Minibinder edits against a UDP-glucose 6-dehydrogenase-like protein

An isoleucine near the target's N terminus stands out in this site, touching four side chains of the starting binder. The target is a UDP-glucose 6-dehydrogenase-like protein from Eumetazoa, possibly a single domain, and the binder has 73 residues. All structures and binding outcomes are computed, not measured.

Target: MGPIKDICCLGAGYVGGPSCSVIALKCPDIQVTVADLSQQKIDAWNCDSLPIFEPGLAEVVKECRGRNLWFTTDINSAIKKADLIFICVNTPTKTFGLGKVS

Starting binder: SEKILIGVLKLENKKSKKEIPIYIEYFEGPLPDGRVPAELYFKDANGNDMVIPLIMTEEAAEELRKNRSRFFQ

That isoleucine, target I4, meets binder A60, E63 and L64 in the helix and F71 in a later loop. Binder P53, I55 and T57 form backbone hydrogen bonds with target I87, I85 and D83, pairing the chains strand to strand. Each round edits the best design so far and is judged against it.

Round 1. L11Q+K66Q changes a strand residue and a helix residue, neither in steady contact with the target. The predicted verdict is an improved binder, and both edits are kept. Neither glutamine engages the target, so contacts do not explain the gain.

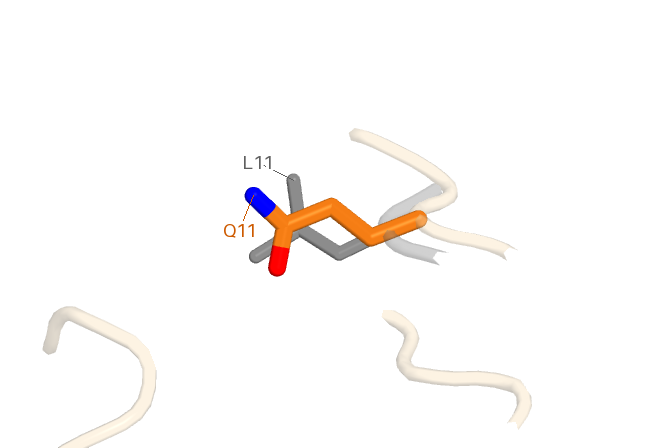
Binder L11Q, with the old side chain gray and the new one orange; target residues, blue in other close-ups, are too distant to appear. These views use one predicted model apiece and draw its polar contacts as dashes; some don't hold up in repeat predictions, and the text doesn't count them.

Round 2. D44G+F71A alters a strand aspartate with no stable contact and the phenylalanine resting against target I4, I7, I23, C27 and I30. Modelled binding moves sharply downward, and the pair is dropped. A71 loses those contacts, the pose shifts, and binder I55 loses its packing against target I87. Emptying this hydrophobic patch is a likely cause, though glycine may also loosen the strand.

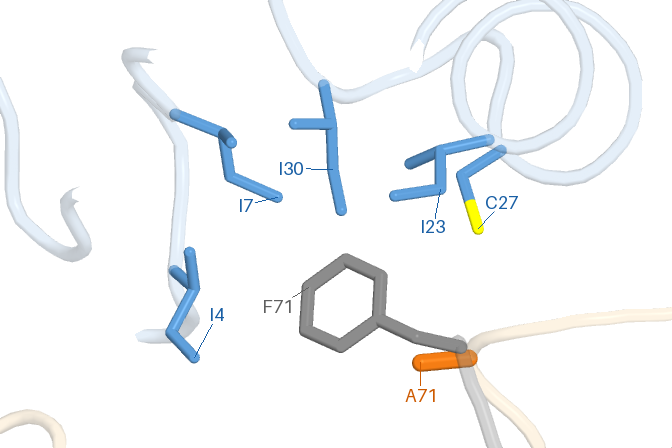
Binder F71A with target I4, I7, I23, C27 and I30.

Round 3. D49L+A60D replaces a strand residue that makes no lasting contact and the alanine lying against target I4. The prediction is a large impairment, and neither edit is kept. The variant has no reliable pose. A60D may force a charge against I4 and near the acidic target D83, but its effect cannot be separated from that of D49L.

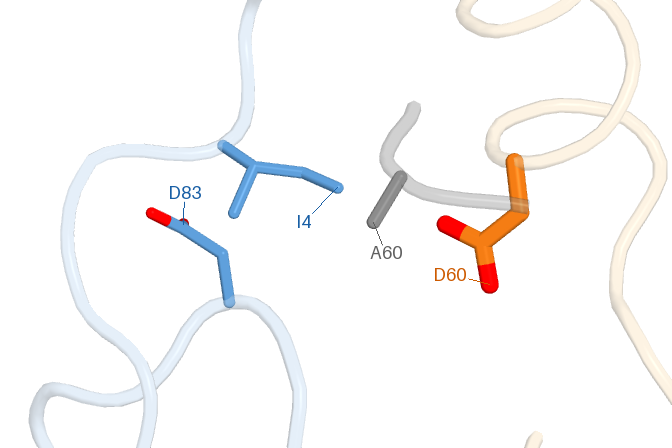
Binder A60D with target I4 and D83.

Round 4. E63L+F71W edits the same phenylalanine and a glutamate that touches target G2, P3 and I4 and hydrogen-bonds to the I4 backbone. The computed verdict is a much weaker binder, which is discarded. No placement on the target is trustworthy. Tryptophan may be too bulky for the patch, and leucine cannot make the hydrogen bond, but neither effect is isolated.

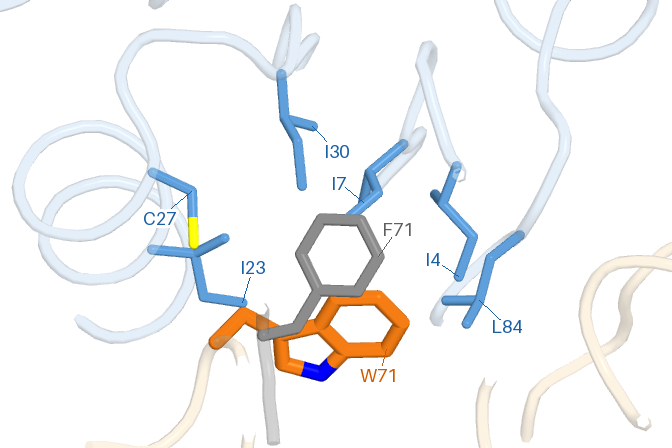
Binder F71W with target I4, I7, I23, C27, I30 and L84.

Round 5. E59I+E63R replaces two helix glutamates, E59 against target P3 and E63 against target G2 to I4. Predicted binding falls steeply, and the best design so far stands. The pose is again uncertain. Losing two negative charges and adding a positive one may suit the target's N-terminal end poorly.

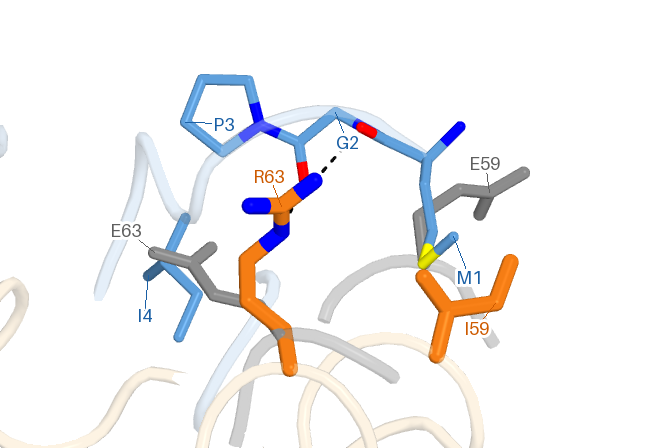
Binder E59I+E63R with target M1, G2, P3 and I4.

Round 6. D44N exchanges an aspartate with no steady target contact for its neutral amide. The model indicates an improvement, and the edit is carried forward. N44 only grazes target T95. Removing the charge may help, but so faint a contact explains little.

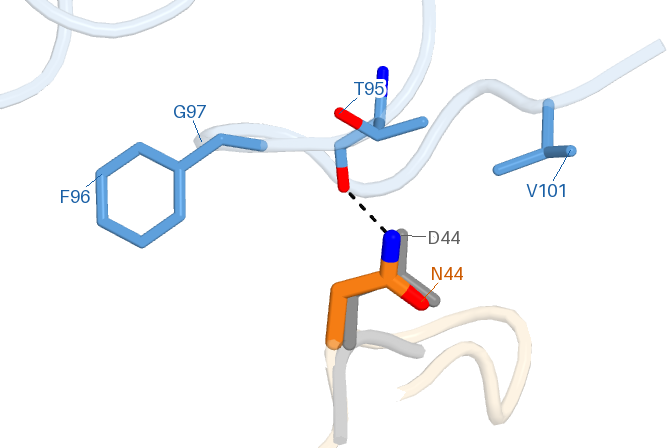
Binder D44N with target T95, F96, G97 and V101.

Round 7. P30R+A45Q changes two loop residues, neither regularly touching the target. The variant is predicted to be a better binder and becomes the best design so far. Neither new side chain makes steady contact, while binder R70 loses target I30 and binder F71 loses target C27. The contacts leave the gain unexplained.

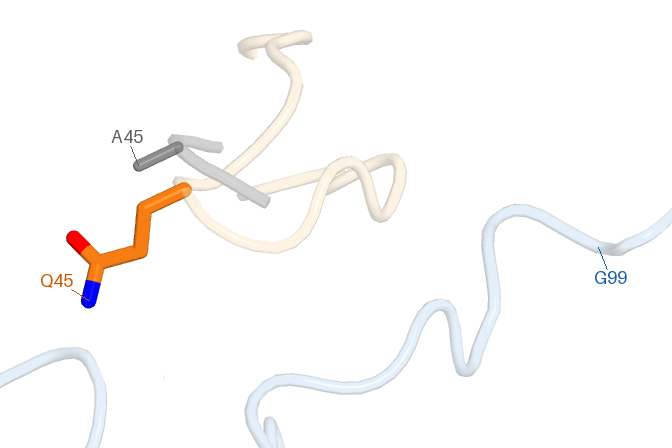
Binder A45Q with target G99.

Round 8. P53W+E59I replaces the proline paired with target I87 and the glutamate against target P3. Expected binding moves downward, and both edits are set aside. W53 keeps the backbone bond and packing with I87, but I59 merely brushes target G2. Binder L54 loses target L84 and E63 loses G2, although F71 regains C27. Looser packing along the strand and helix may account for the decline.

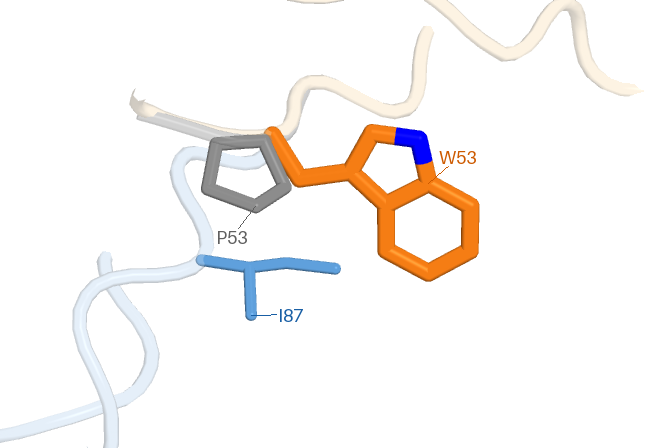
Binder P53W with target I87.

Round 9. L54I+F71I edits the leucine against target L84 and F86 and the phenylalanine, which now touches target I4, I7 and L84. The prediction is a wash, and the pair is not adopted. I54 retains both partners, and I71 meets target I4, I7, I23 and I30. Binder R70 regains I30 while E63 loses G2. Both isoleucines preserve hydrophobic packing, which may explain the even result.

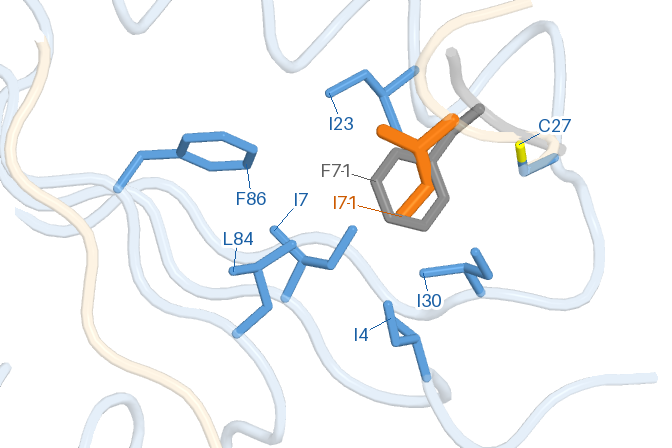
Binder F71I with target I4, I7, I23, C27, I30, L84 and F86.

Round 10. K15E+F71I combines a charge reversal at a loop lysine lacking steady contact with the same replacement of the phenylalanine against target I4, I7 and L84. The modelled verdict is an improved binder, and both edits are kept. The pose shifts, I71 again meets target I4, I7, I23 and I30, and E15 stays clear of the target. Isoleucine appears to fit this aliphatic patch, but given round 9 it cannot take sole credit.

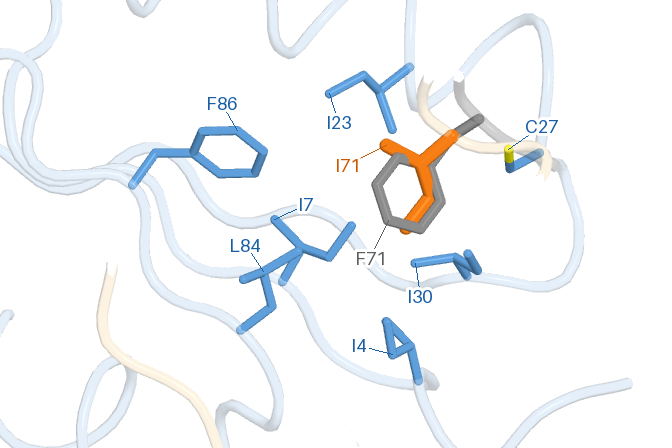
Binder F71I with target I4, I7, I23, C27, I30, L84 and F86.

Round 11. P53I+I71L changes the proline beside target I87 and the isoleucine against target I4, I7, I23 and I30. Computed binding declines, and the variant is dropped. I53 keeps the proline's contacts, whereas L71 touches only I7. Leucine's different branching may fit the patch less well, though proline has now been replaced in both this variant and the weaker one of round 8.

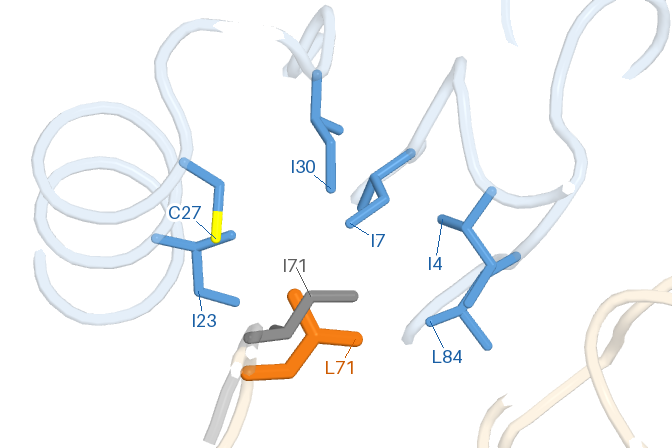
Binder I71L with target I4, I7, I23, C27, I30 and L84.

Round 12. E63N+I71F shortens the residue hydrogen-bonded to target I4 and restores phenylalanine to the patch held by binder I71. A large impairment is predicted, and neither edit stays. N63 only skims target M1 to I4, and F71 keeps I4, I7 and I30 but misses I23. Binder R35 loses its bond to the target K80 backbone, and binder E59 moves from target P3 to M1. Since earlier designs accommodate F71, asparagine's short reach is a plausible, unproven cause.

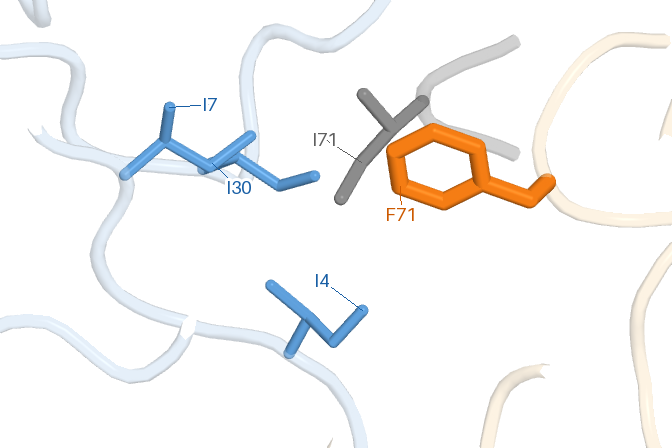
Binder I71F with target I4, I7 and I30.

Round 13. N46K lengthens a loop residue that has no persistent contact. The predicted verdict is an equivalent binder, so N46 remains. K46 lies against target K94, where like charges may offset any benefit from packing.

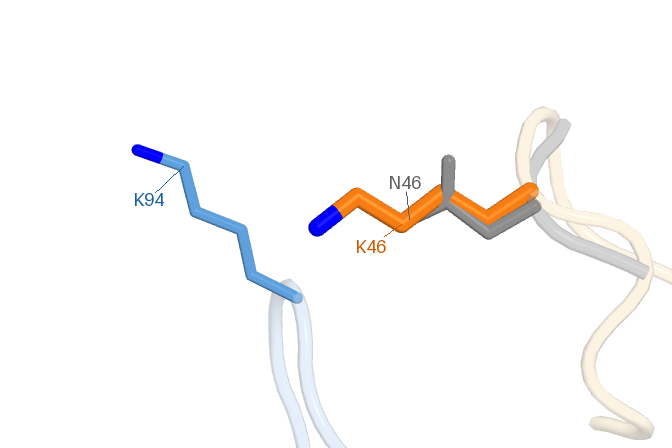
Binder N46K with target K94.

Round 14. E63M replaces the glutamate that touches target G2 and P3 and bonds to the I4 backbone. Modelled binding moves neither up nor down, and E63 is retained. M63 rests against P3 and I4 without the hydrogen bond. That bond therefore seems dispensable when a long, flexible side chain keeps the packing.

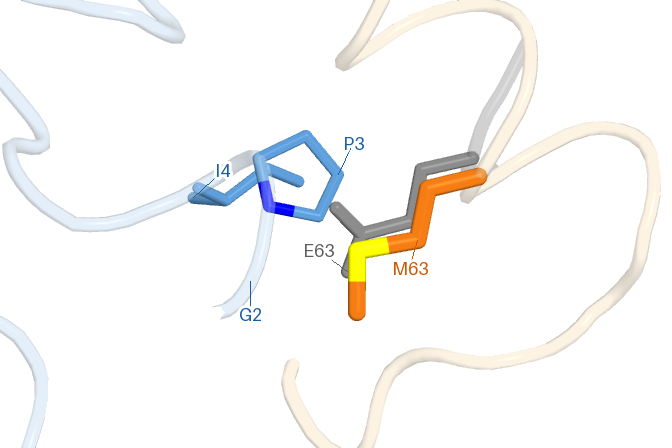
Binder E63M with target G2, P3 and I4.

Round 15. R35I+L54V replaces the arginine bonded to the backbone of target I79, K80 and A82 and shortens the leucine against target L84 and F86. The expected effect is a large impairment, and the pair is discarded. I35 makes no steady contact, V54 trades L84 for I85, the pose shifts, and binder I55 loses its packing against target I87. Isoleucine cannot replace arginine's hydrogen bonds, a likely cost, though the smaller valine may contribute.

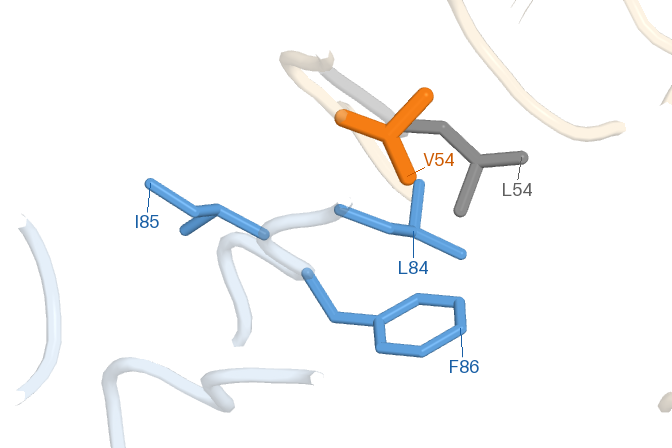
Binder L54V with target L84, I85 and F86.

Round 16. R70P edits an arginine that touches target C27 and forms a salt bridge with target D29. The variant is predicted to bind about as well and is not adopted. P70 keeps the C27 contact alone, suggesting that the salt bridge adds little or that a stiffer loop compensates.

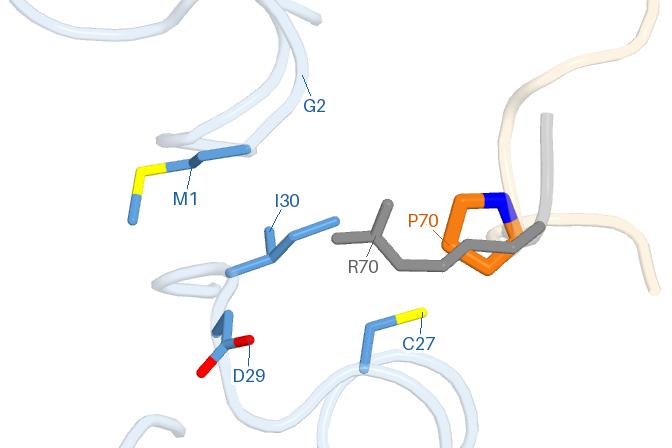
Binder R70P with target M1, G2, C27, D29 and I30.

The best design overall comes from round 10 and carries L11Q+K15E+P30R+D44N+A45Q+K66Q+F71I. It is predicted to bind far better than the start, with a confidently modelled interface. Of the edited positions, only 71 is in firm contact with the target, so contacts leave much of the gain unexplained.

Final binder: SEKILIGVLKQENKESKKEIPIYIEYFEGRLPDGRVPAELYFKNQNGNDMVIPLIMTEEAAEELRQNRSRIFQ

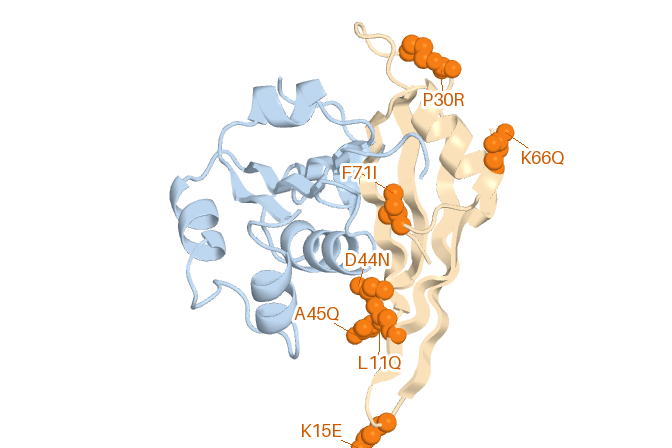
The final complex, with the target pale blue, the binder pale orange and side chains that differ from the start as orange spheres.

The predictions favor a binder that pairs its backbone with target D83, I85 and I87 and covers target L84 and F86 with hydrophobic side chains, here L40, L54, M56 and F72. On the binder, they favor leucine or isoleucine at 54, proline at 53, and arginine at 35 to reach the backbone of target I79, K80 and A82. Around target P3 and I4, they favor glutamate at binder 59, a small alanine at 60, and a long glutamate or methionine at 63. The patch formed by target I4, I7, I23 and I30 suits isoleucine at binder 71, while the salt bridge to target D29 appears optional.

The predictions argue against alanine, tryptophan or leucine at binder 71, aspartate at 60, isoleucine at 59, and asparagine, leucine or arginine at 63. They also disfavor tryptophan or isoleucine at 53 and the R35I+L54V pair. Each of these warnings comes from paired edits, so the blame on any single residue remains an inference.